Designing a nanobody against a DUF1844 domain-containing protein

The target was a DUF1844 domain-containing protein from an Actinomycetes bacterium, and the sequence used may represent just one domain of it. The site was a largely helical surface bearing both hydrophobic and polar side chains. All structures and binding outcomes here were computed, and none was measured in an experiment.

Target sequence: MTNIEETPQDEPFADGDEVDALRRELADADPGVVISNHCYGLFELAAVYLSEMPPRLNAAQVAIDALAALVETMGDRLGEAQVPLNEALAQLRLAWVQLSAVPSPDPKSGAATEGTSEVAPD

Starting nanobody: QVQLQESGGGLVQAGGSLRLSCAASGRTDSILKMGWFRQAPGKEREFVAAVYWRIGITYNADSVKGRFTISRDNAKNTVSLQMNSLKPEDTAVYYCAAITSTSFGNEPFTYWGQGTQVTVSS

Modelled complex:
Amino acid sequence: MTNIEETPQDEPFADGDEVDALRRELADADPGVVISNHCYGLFELAAVYLSEMPPRLNAAQVAIDALAALVETMGDRLGEAQVPLNEALAQLRLAWVQLSAVPSPDPKSGAATEGTSEVAPD
Amino acid sequence: QVQLQESGGGLVQAGGSLRLSCAASGRTDSILKMGWFRQAPGKEREFVAAVYWRIGITYNADSVKGRFTISRDNAKNTVSLQMNSLKPEDTAVYYCAAITSTSFGNEPFTYWGQGTQVTVSS
Repeated sequence: MTNIEETPQDEPFADGDEVDALRRELADADPGVVISNHCYGLFELAAVYLSEMPPRLNAAQVAIDALAALVETMGDRLGEAQVPLNEALAQLRLAWVQLSAVPSPDPKSGAATEGTSEVAPD
Repeated sequence: QVQLQESGGGLVQAGGSLRLSCAASGRTDSILKMGWFRQAPGKEREFVAAVYWRIGITYNADSVKGRFTISRDNAKNTVSLQMNSLKPEDTAVYYCAAITSTSFGNEPFTYWGQGTQVTVSS
């Protein structure tokens, strides 16, 4: 058992062979499959924003809008991912609406207007 | 630290049903999502189903869609996998997994249970 694999896979820069392998994988992949993977990334981003305490509703809406645009534009070119991505989008929209209807009880009531002050004291 | 304990595995005939359960303990307040993976002998571990913990959104692998249903009980810190219409190819060790929510810029941590055997006989 040799230590030929001494080089960690967590190096900051990928070696040329790793970059070439990634290039070949992308070139061989169906564009619909590649784009559907990006759509799942947007779904996860939206879900993360909605899962925060308190929920980041405006940030989630940005991710939801981007996902919706891709799913609508790609349509059946998403192949097998079309149906599950539309289902995911519907679930995100429902969660967003439900979370937006929940009052955000803040004892401070926002009386401390921090946005302007934080900009000033760099 | 999150600790996960699976239960509910066993032997069942094809066409039958099983319900797996996974109890989470420890620092469960940081869980972003929980889910199930499975590994058959000689094969790589594969994704089965997941739920985003706080918002309840679920997604399944295509191979089990319509047959398996993931659900959560936040009060008991458990996730369950209802497995219906079981096939011999569903035979595997099923692992519960939890992925913690971290702020952007931090690495998420994945925690694994020890696994529970599911065997589907023809």

Numbering ran sequentially along each chain, with no antibody numbering scheme. In the starting model, the binder's CDR2 loop laid Y52, I55, I57 and Y59 over a patch formed by the target's F43, E44, A47, L50, Q91 and L92, with the binder's R54 beside target S51 and M53. In CDR1, L32 touched target V48 and K33 formed a salt bridge with target E44, while F104 in CDR3 met target L45. A script chose the substitutions, all in the binder, and each design was built on the running best and compared with it.

Consider Y52L/I57Q. Relative to the starting nanobody, predicted affinity was lowered. In CDR2, the Y52 ring had rested on target F43, E44 and A47, and I57 on target F43, Q91 and L92. The variant could not be placed reliably, so its contacts were unknown. Losing a ring and adding a polar amide may both have weakened the cover over target F43, but their effects could not be separated. Neither was kept.

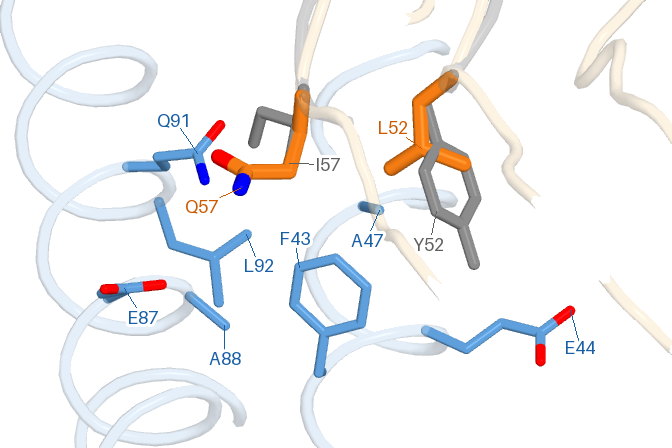
Y52L/I57Q laid onto the earlier pose near target F43, E44, A47, Q91 and L92, with old side chains gray, new ones orange and target residues blue. The close-ups each come from a single predicted structure, whose polar contacts are dashed; the text counts only contacts that most of the models share.

By the model's reckoning, the L32F variant was a stronger binder than the running best. Leucine at this CDR1 position had packed against target V48, whereas phenylalanine also reached target A47 and S51, and the pose shifted. The broader ring plausibly covered more of the helix in this arrangement, although the shift itself may have contributed. L32F was carried forward.

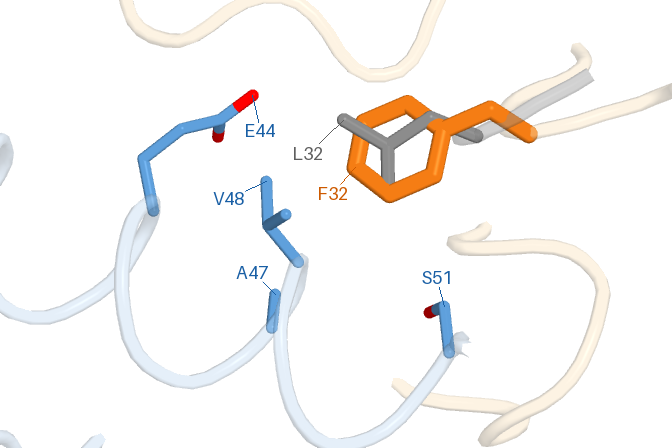
L32F with target E44, A47, V48 and S51.

T58I made predicted binding essentially no different. Threonine and isoleucine at this CDR2 position both only grazed target Q91, so exchanging a hydroxyl for more hydrocarbon probably had little to act on. The binder's F32 gained contact with target E44, to no evident benefit. The running best was unchanged.

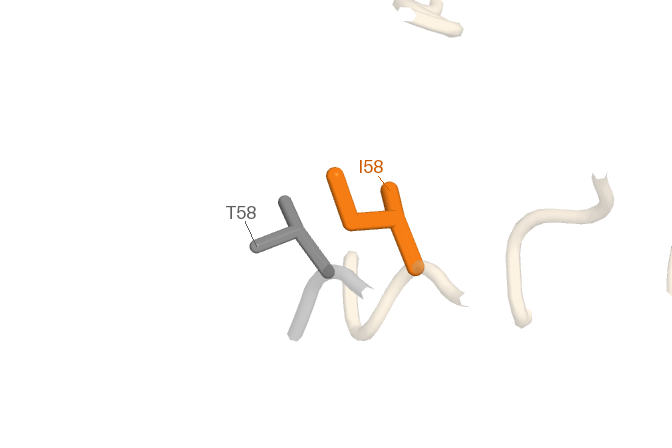
T58I, with no target residue close enough to be drawn.

With K33V/R54I/I57H/N106S, the binder was predicted to hold the target far more loosely. Binder K33 had paired with target E44, R54 had lain against target S51 and M53, I57 had covered target F43, Q91 and L92, and N106 had brushed target Q9. No dependable pose emerged. Valine cannot form a salt bridge, and histidine is more polar than isoleucine, but no single substitution could be blamed. The set was dropped.

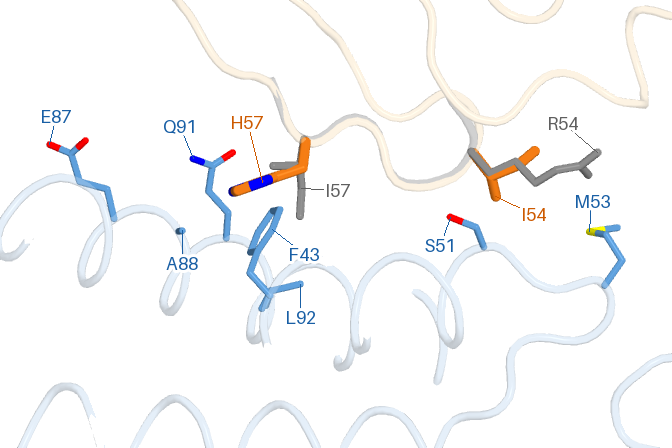
I57H and R54I laid onto the earlier pose, with target F43, S51, M53, Q91 and L92.

Here F32L/K33N/T102V/F104N lowered predicted binding sharply. The binder gave up the F32 ring on target A47, V48 and S51, the K33 charge opposite target E44, and the F104 ring on target L45, while T102 had been only marginally in touch with target V48. The model found no convincing placement. Removing hydrophobic surface and a charge pair together may have been too much, and the design was discarded.

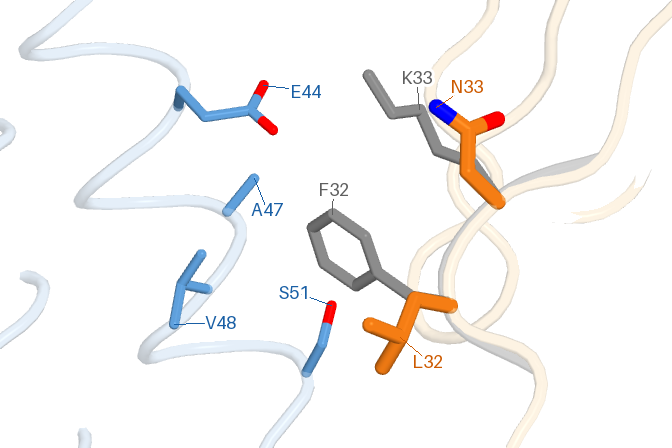
F32L and K33N laid onto the earlier pose, with target E44, A47, V48 and S51.

Consider F32Y/Y52H/I55R/I57V. Predicted affinity fell far below that of the running best. All of these binder positions had been packed against the target: Y52 lay on target F43, E44 and A47 and hydrogen-bonded to E44, and I55 sat against target A47 and L50. Arginine at 55 would bring a charge to that nonpolar spot, which was one plausible cause. With no reliable pose, the substitutions could not be judged individually, and none was kept.

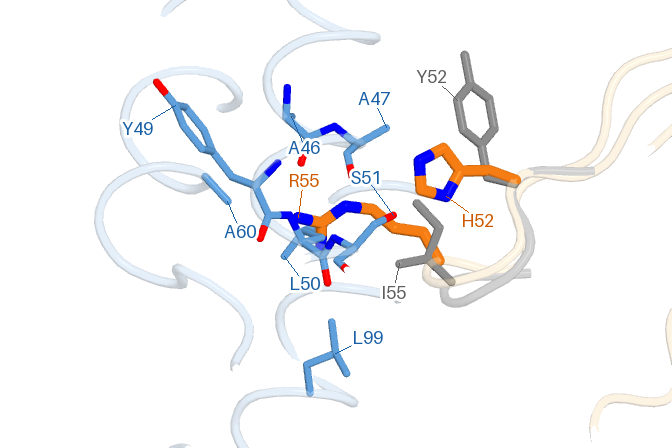
I55R and Y52H laid onto the earlier pose, with target A47, L50, S51 and L99.

By the model's reckoning, K33P/R54Y/I57A/T102S was a much weaker binder than the running best, and it too lacked a trustworthy pose. Proline at binder position 33 removed the partner of target E44 and would constrain the backbone. Alanine at 57 would leave little to cover target F43 and L92, and tyrosine replaced the flexible arginine beside target S51 and M53. Any of these might have contributed, and the running best stood.

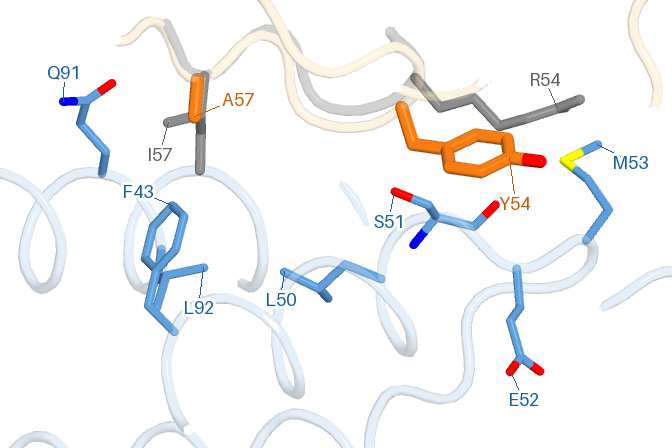
R54Y and I57A laid onto the earlier pose, with target F43, S51, M53, Q91 and L92.

F32K/F104V/G105S/N106L made predicted binding much weaker. Lysine put a charge where the binder's F32 had met target A47, V48 and S51, and valine shortened the side chain that had reached target L45. Binder G105 and N106 had only skimmed target E44 and Q9, respectively. Poorer nonpolar packing was a reasonable guess, but the placement was too uncertain to confirm it. These substitutions were set aside.

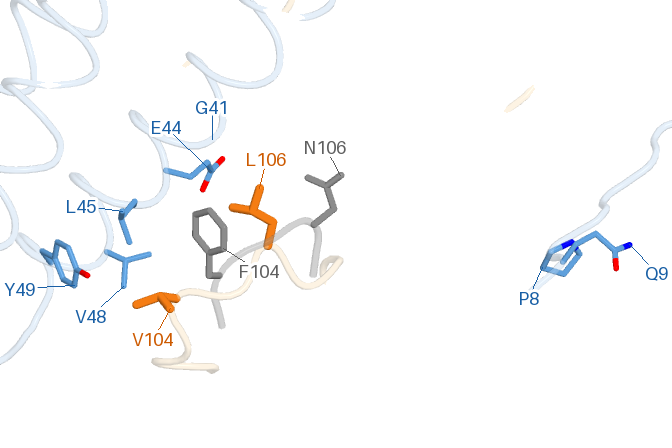
F104V and N106L with target Q9, E44, L45 and V48.

With I57V/T58I/I99T/G105A, the binder was predicted to hold the target more tightly. The smaller V57 stayed on target F43 and Q91 but no longer reached L92. The pose shifted, the backbone of binder I58 hydrogen-bonded to target Q91, and binder Y59 came to rest on target F43. In CDR3, position 99 had no consistent target contact before or after, and position 105 still only grazed target E44. CDR2 may have seated better, although no one substitution earned the credit, and T58I alone had been neutral. All four were carried forward.

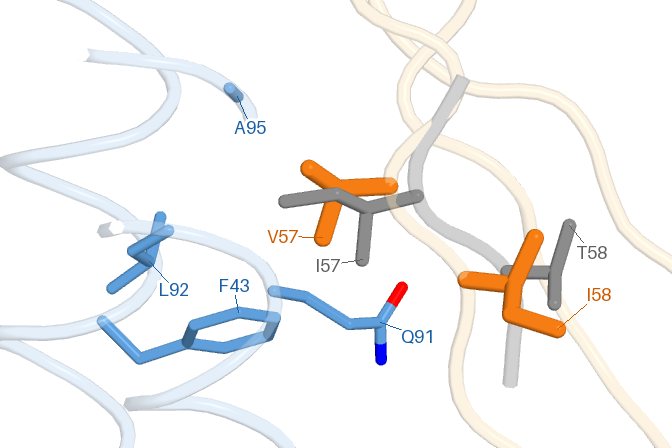
I57V and T58I with target F43, Q91, L92 and A95.

Here G56Y lowered predicted binding greatly. The binder's G56, between I55 and V57 in CDR2, had made only glancing contact with target Q91, and the tyrosine variant had no reliable pose. Glycine permits tight turns and takes up little room, so a large ring may have distorted the loop or crowded the interface. Glycine was retained.

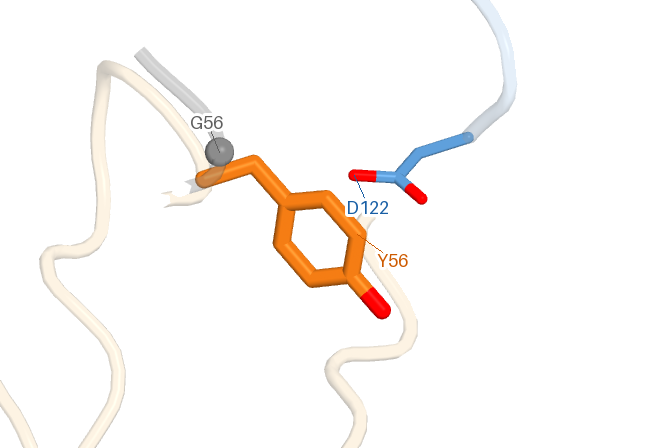
G56Y with target D122.

Consider F32L/F109K. Relative to the running best, predicted affinity was raised. Binder F32 had packed against target V48 and S51, which the restored leucine touched only lightly, and binder Y52 lost its packing on target E44. Position 109 in CDR3 made no lasting target contact as either residue. The contacts did not explain the gain. Lysine might have suited the target's overall negative charge, but it was never tested alone. Both substitutions were kept, so the ring that had helped earlier was dispensable in this setting.

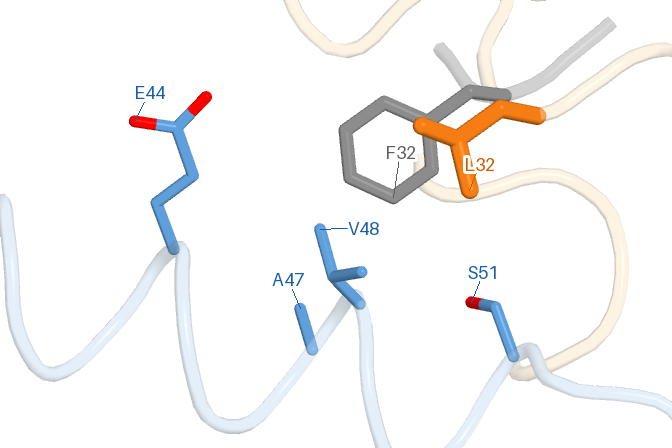
F32L with target E44, A47, V48 and S51.

By the model's reckoning, the V57S variant was a weaker binder than the running best. Serine still touched target F43 and replaced valine's packing on target Q91 with a hydrogen bond. As the pose shifted, binder L32 gained packing on target A47 and V48, and binder Y52 hydrogen-bonded to target E44. However, binder R54 left target M53, Y59 left target F43, and the I58 backbone lost its bond to target Q91. The new polar contacts apparently did not repay the disturbance to CDR2, and valine stayed.

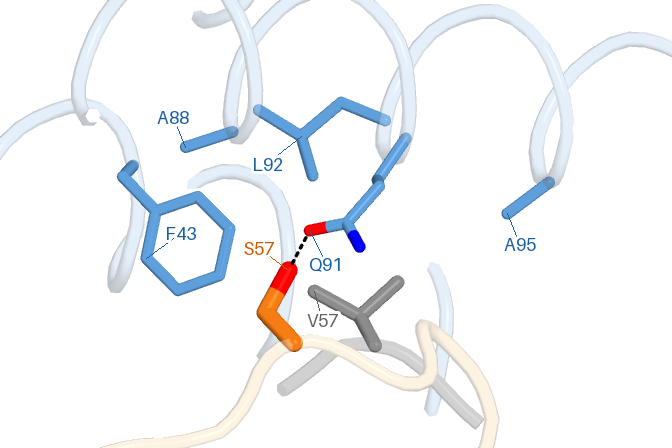
V57S with target F43, A88, Q91, L92 and A95.

K33R/Y52G made predicted binding far weaker, leaving no credible pose. By this stage binder K33 only brushed target E44, and arginine preserved its charge. Glycine, in contrast, removed the whole Y52 side chain from target F43 and A47. That loss seemed the likelier cause, although it was not isolated. The pair was rejected.

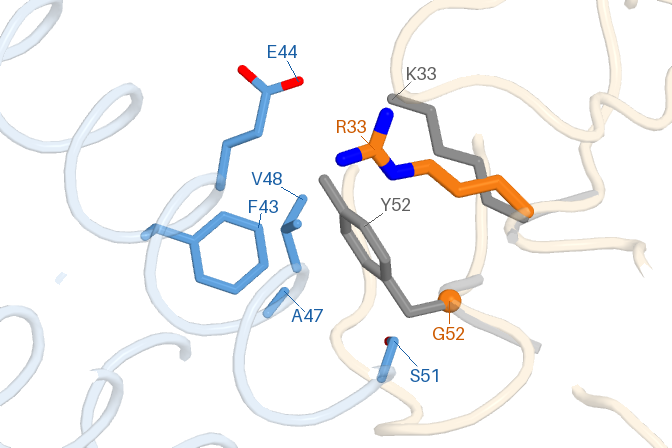
Y52G and K33R laid onto the earlier pose, with target F43, E44, A47, V48 and S51.

With V57L/I58T, the binder was predicted to hold the target much more loosely. Leucine at 57 extended valine's contacts with target F43 and Q91 to A47 and L92, and T58 kept the backbone hydrogen bond to target Q91. Yet the pose moved, and binder Y59 came off target F43. Since threonine and isoleucine at 58 had scored alike earlier, leucine's shape was the more natural suspect, though the background now differed. Wider contact did not ensure a better design, and neither substitution was kept.

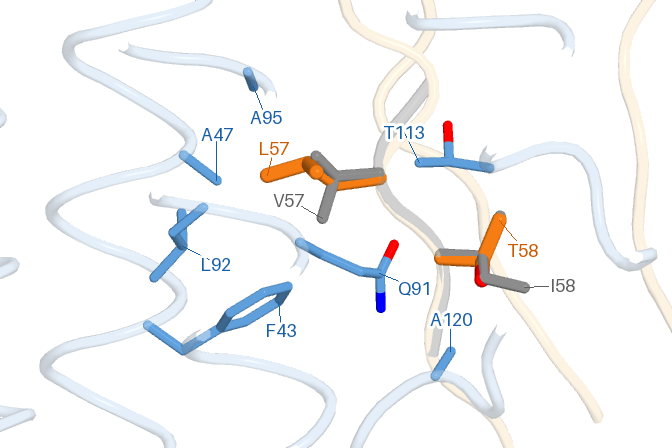
V57L/I58T with the old binder laid onto the new pose, near target F43, A47, Q91 and L92.

Here I55W lowered predicted binding steeply. The binder's isoleucine had fitted against target A47 and L50, whereas the tryptophan variant could not be positioned with any certainty. Both residues are hydrophobic, so the size and rigidity of the indole were the probable difficulty. Isoleucine remained.

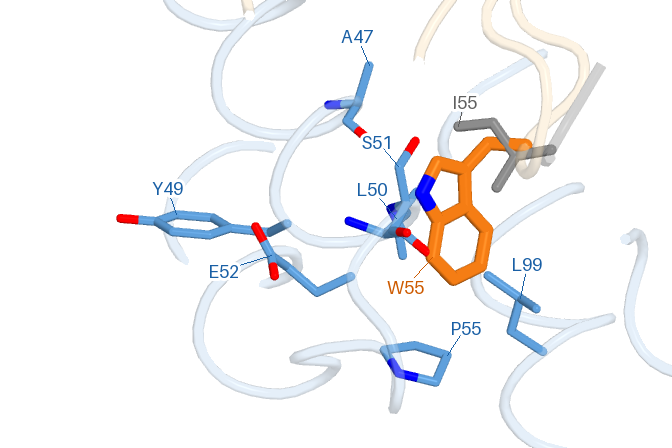
I55W laid onto the earlier pose, with target A47, Y49, L50, S51 and L99.

Consider Y59F. Predicted affinity dropped far below that of the running best. The binder's tyrosine had lain against target F43, but in a shifted pose the phenylalanine met target Y40 instead, while binder Y52 gained a hydrogen bond to target E44. Only a hydroxyl had been removed. It may have helped orient the ring, although no hydrogen bond from it to the target was seen. Tyrosine was kept.

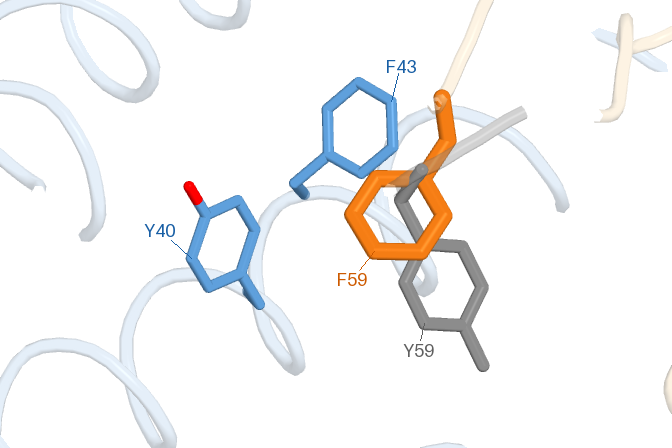
Y59F with target Y40 and F43.

The best design overall was the one produced by F32L/F109K. It differed from the start by I57V/T58I/I99T/G105A/F109K, with position 32 back at leucine. It was predicted to bind far better than the starting nanobody, and its modelled interface was moderately confident.

Final nanobody: QVQLQESGGGLVQAGGSLRLSCAASGRTDSILKMGWFRQAPGKEREFVAAVYWRIGVIYNADSVKGRFTISRDNAKNTVSLQMNSLKPEDTAVYYCAATTSTSFANEPKTYWGQGTQVTVSS

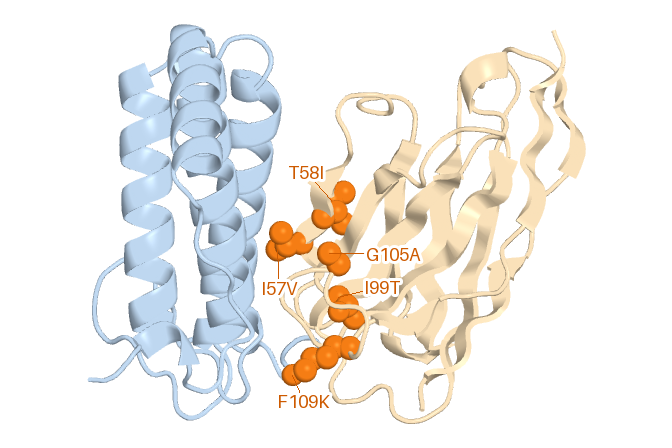
The whole final complex, with the target pale blue, the binder pale orange and side chains that differ from the start as orange spheres.

The predictions favored a binder whose CDR2 fitted closely over the target's helical patch around F43, A47, L50 and Q91. Binder Y52 covered target F43 and A47, and Y59 also met F43, with tyrosine clearly preferred to phenylalanine at 59. A compact, branched hydrophobic residue suited both binder position 55, against target A47 and L50, and position 57, against target F43 and Q91. Glycine was favored over tyrosine between them, and position 58 contributed through its backbone bond to target Q91. At the edges, binder R54 rested on target M53 and framework K65 on target P84.

The predictions argued against a bulky ring at binder position 55 or 56, serine at 57, and loss of the hydroxyl at 59. Every design that replaced binder Y52 or K33 also fared worse, but always alongside other substitutions, and the early K33 salt bridge had faded by the end. Extra contacts or hydrogen bonds were not favored when they came at the cost of CDR2's fit around target F43.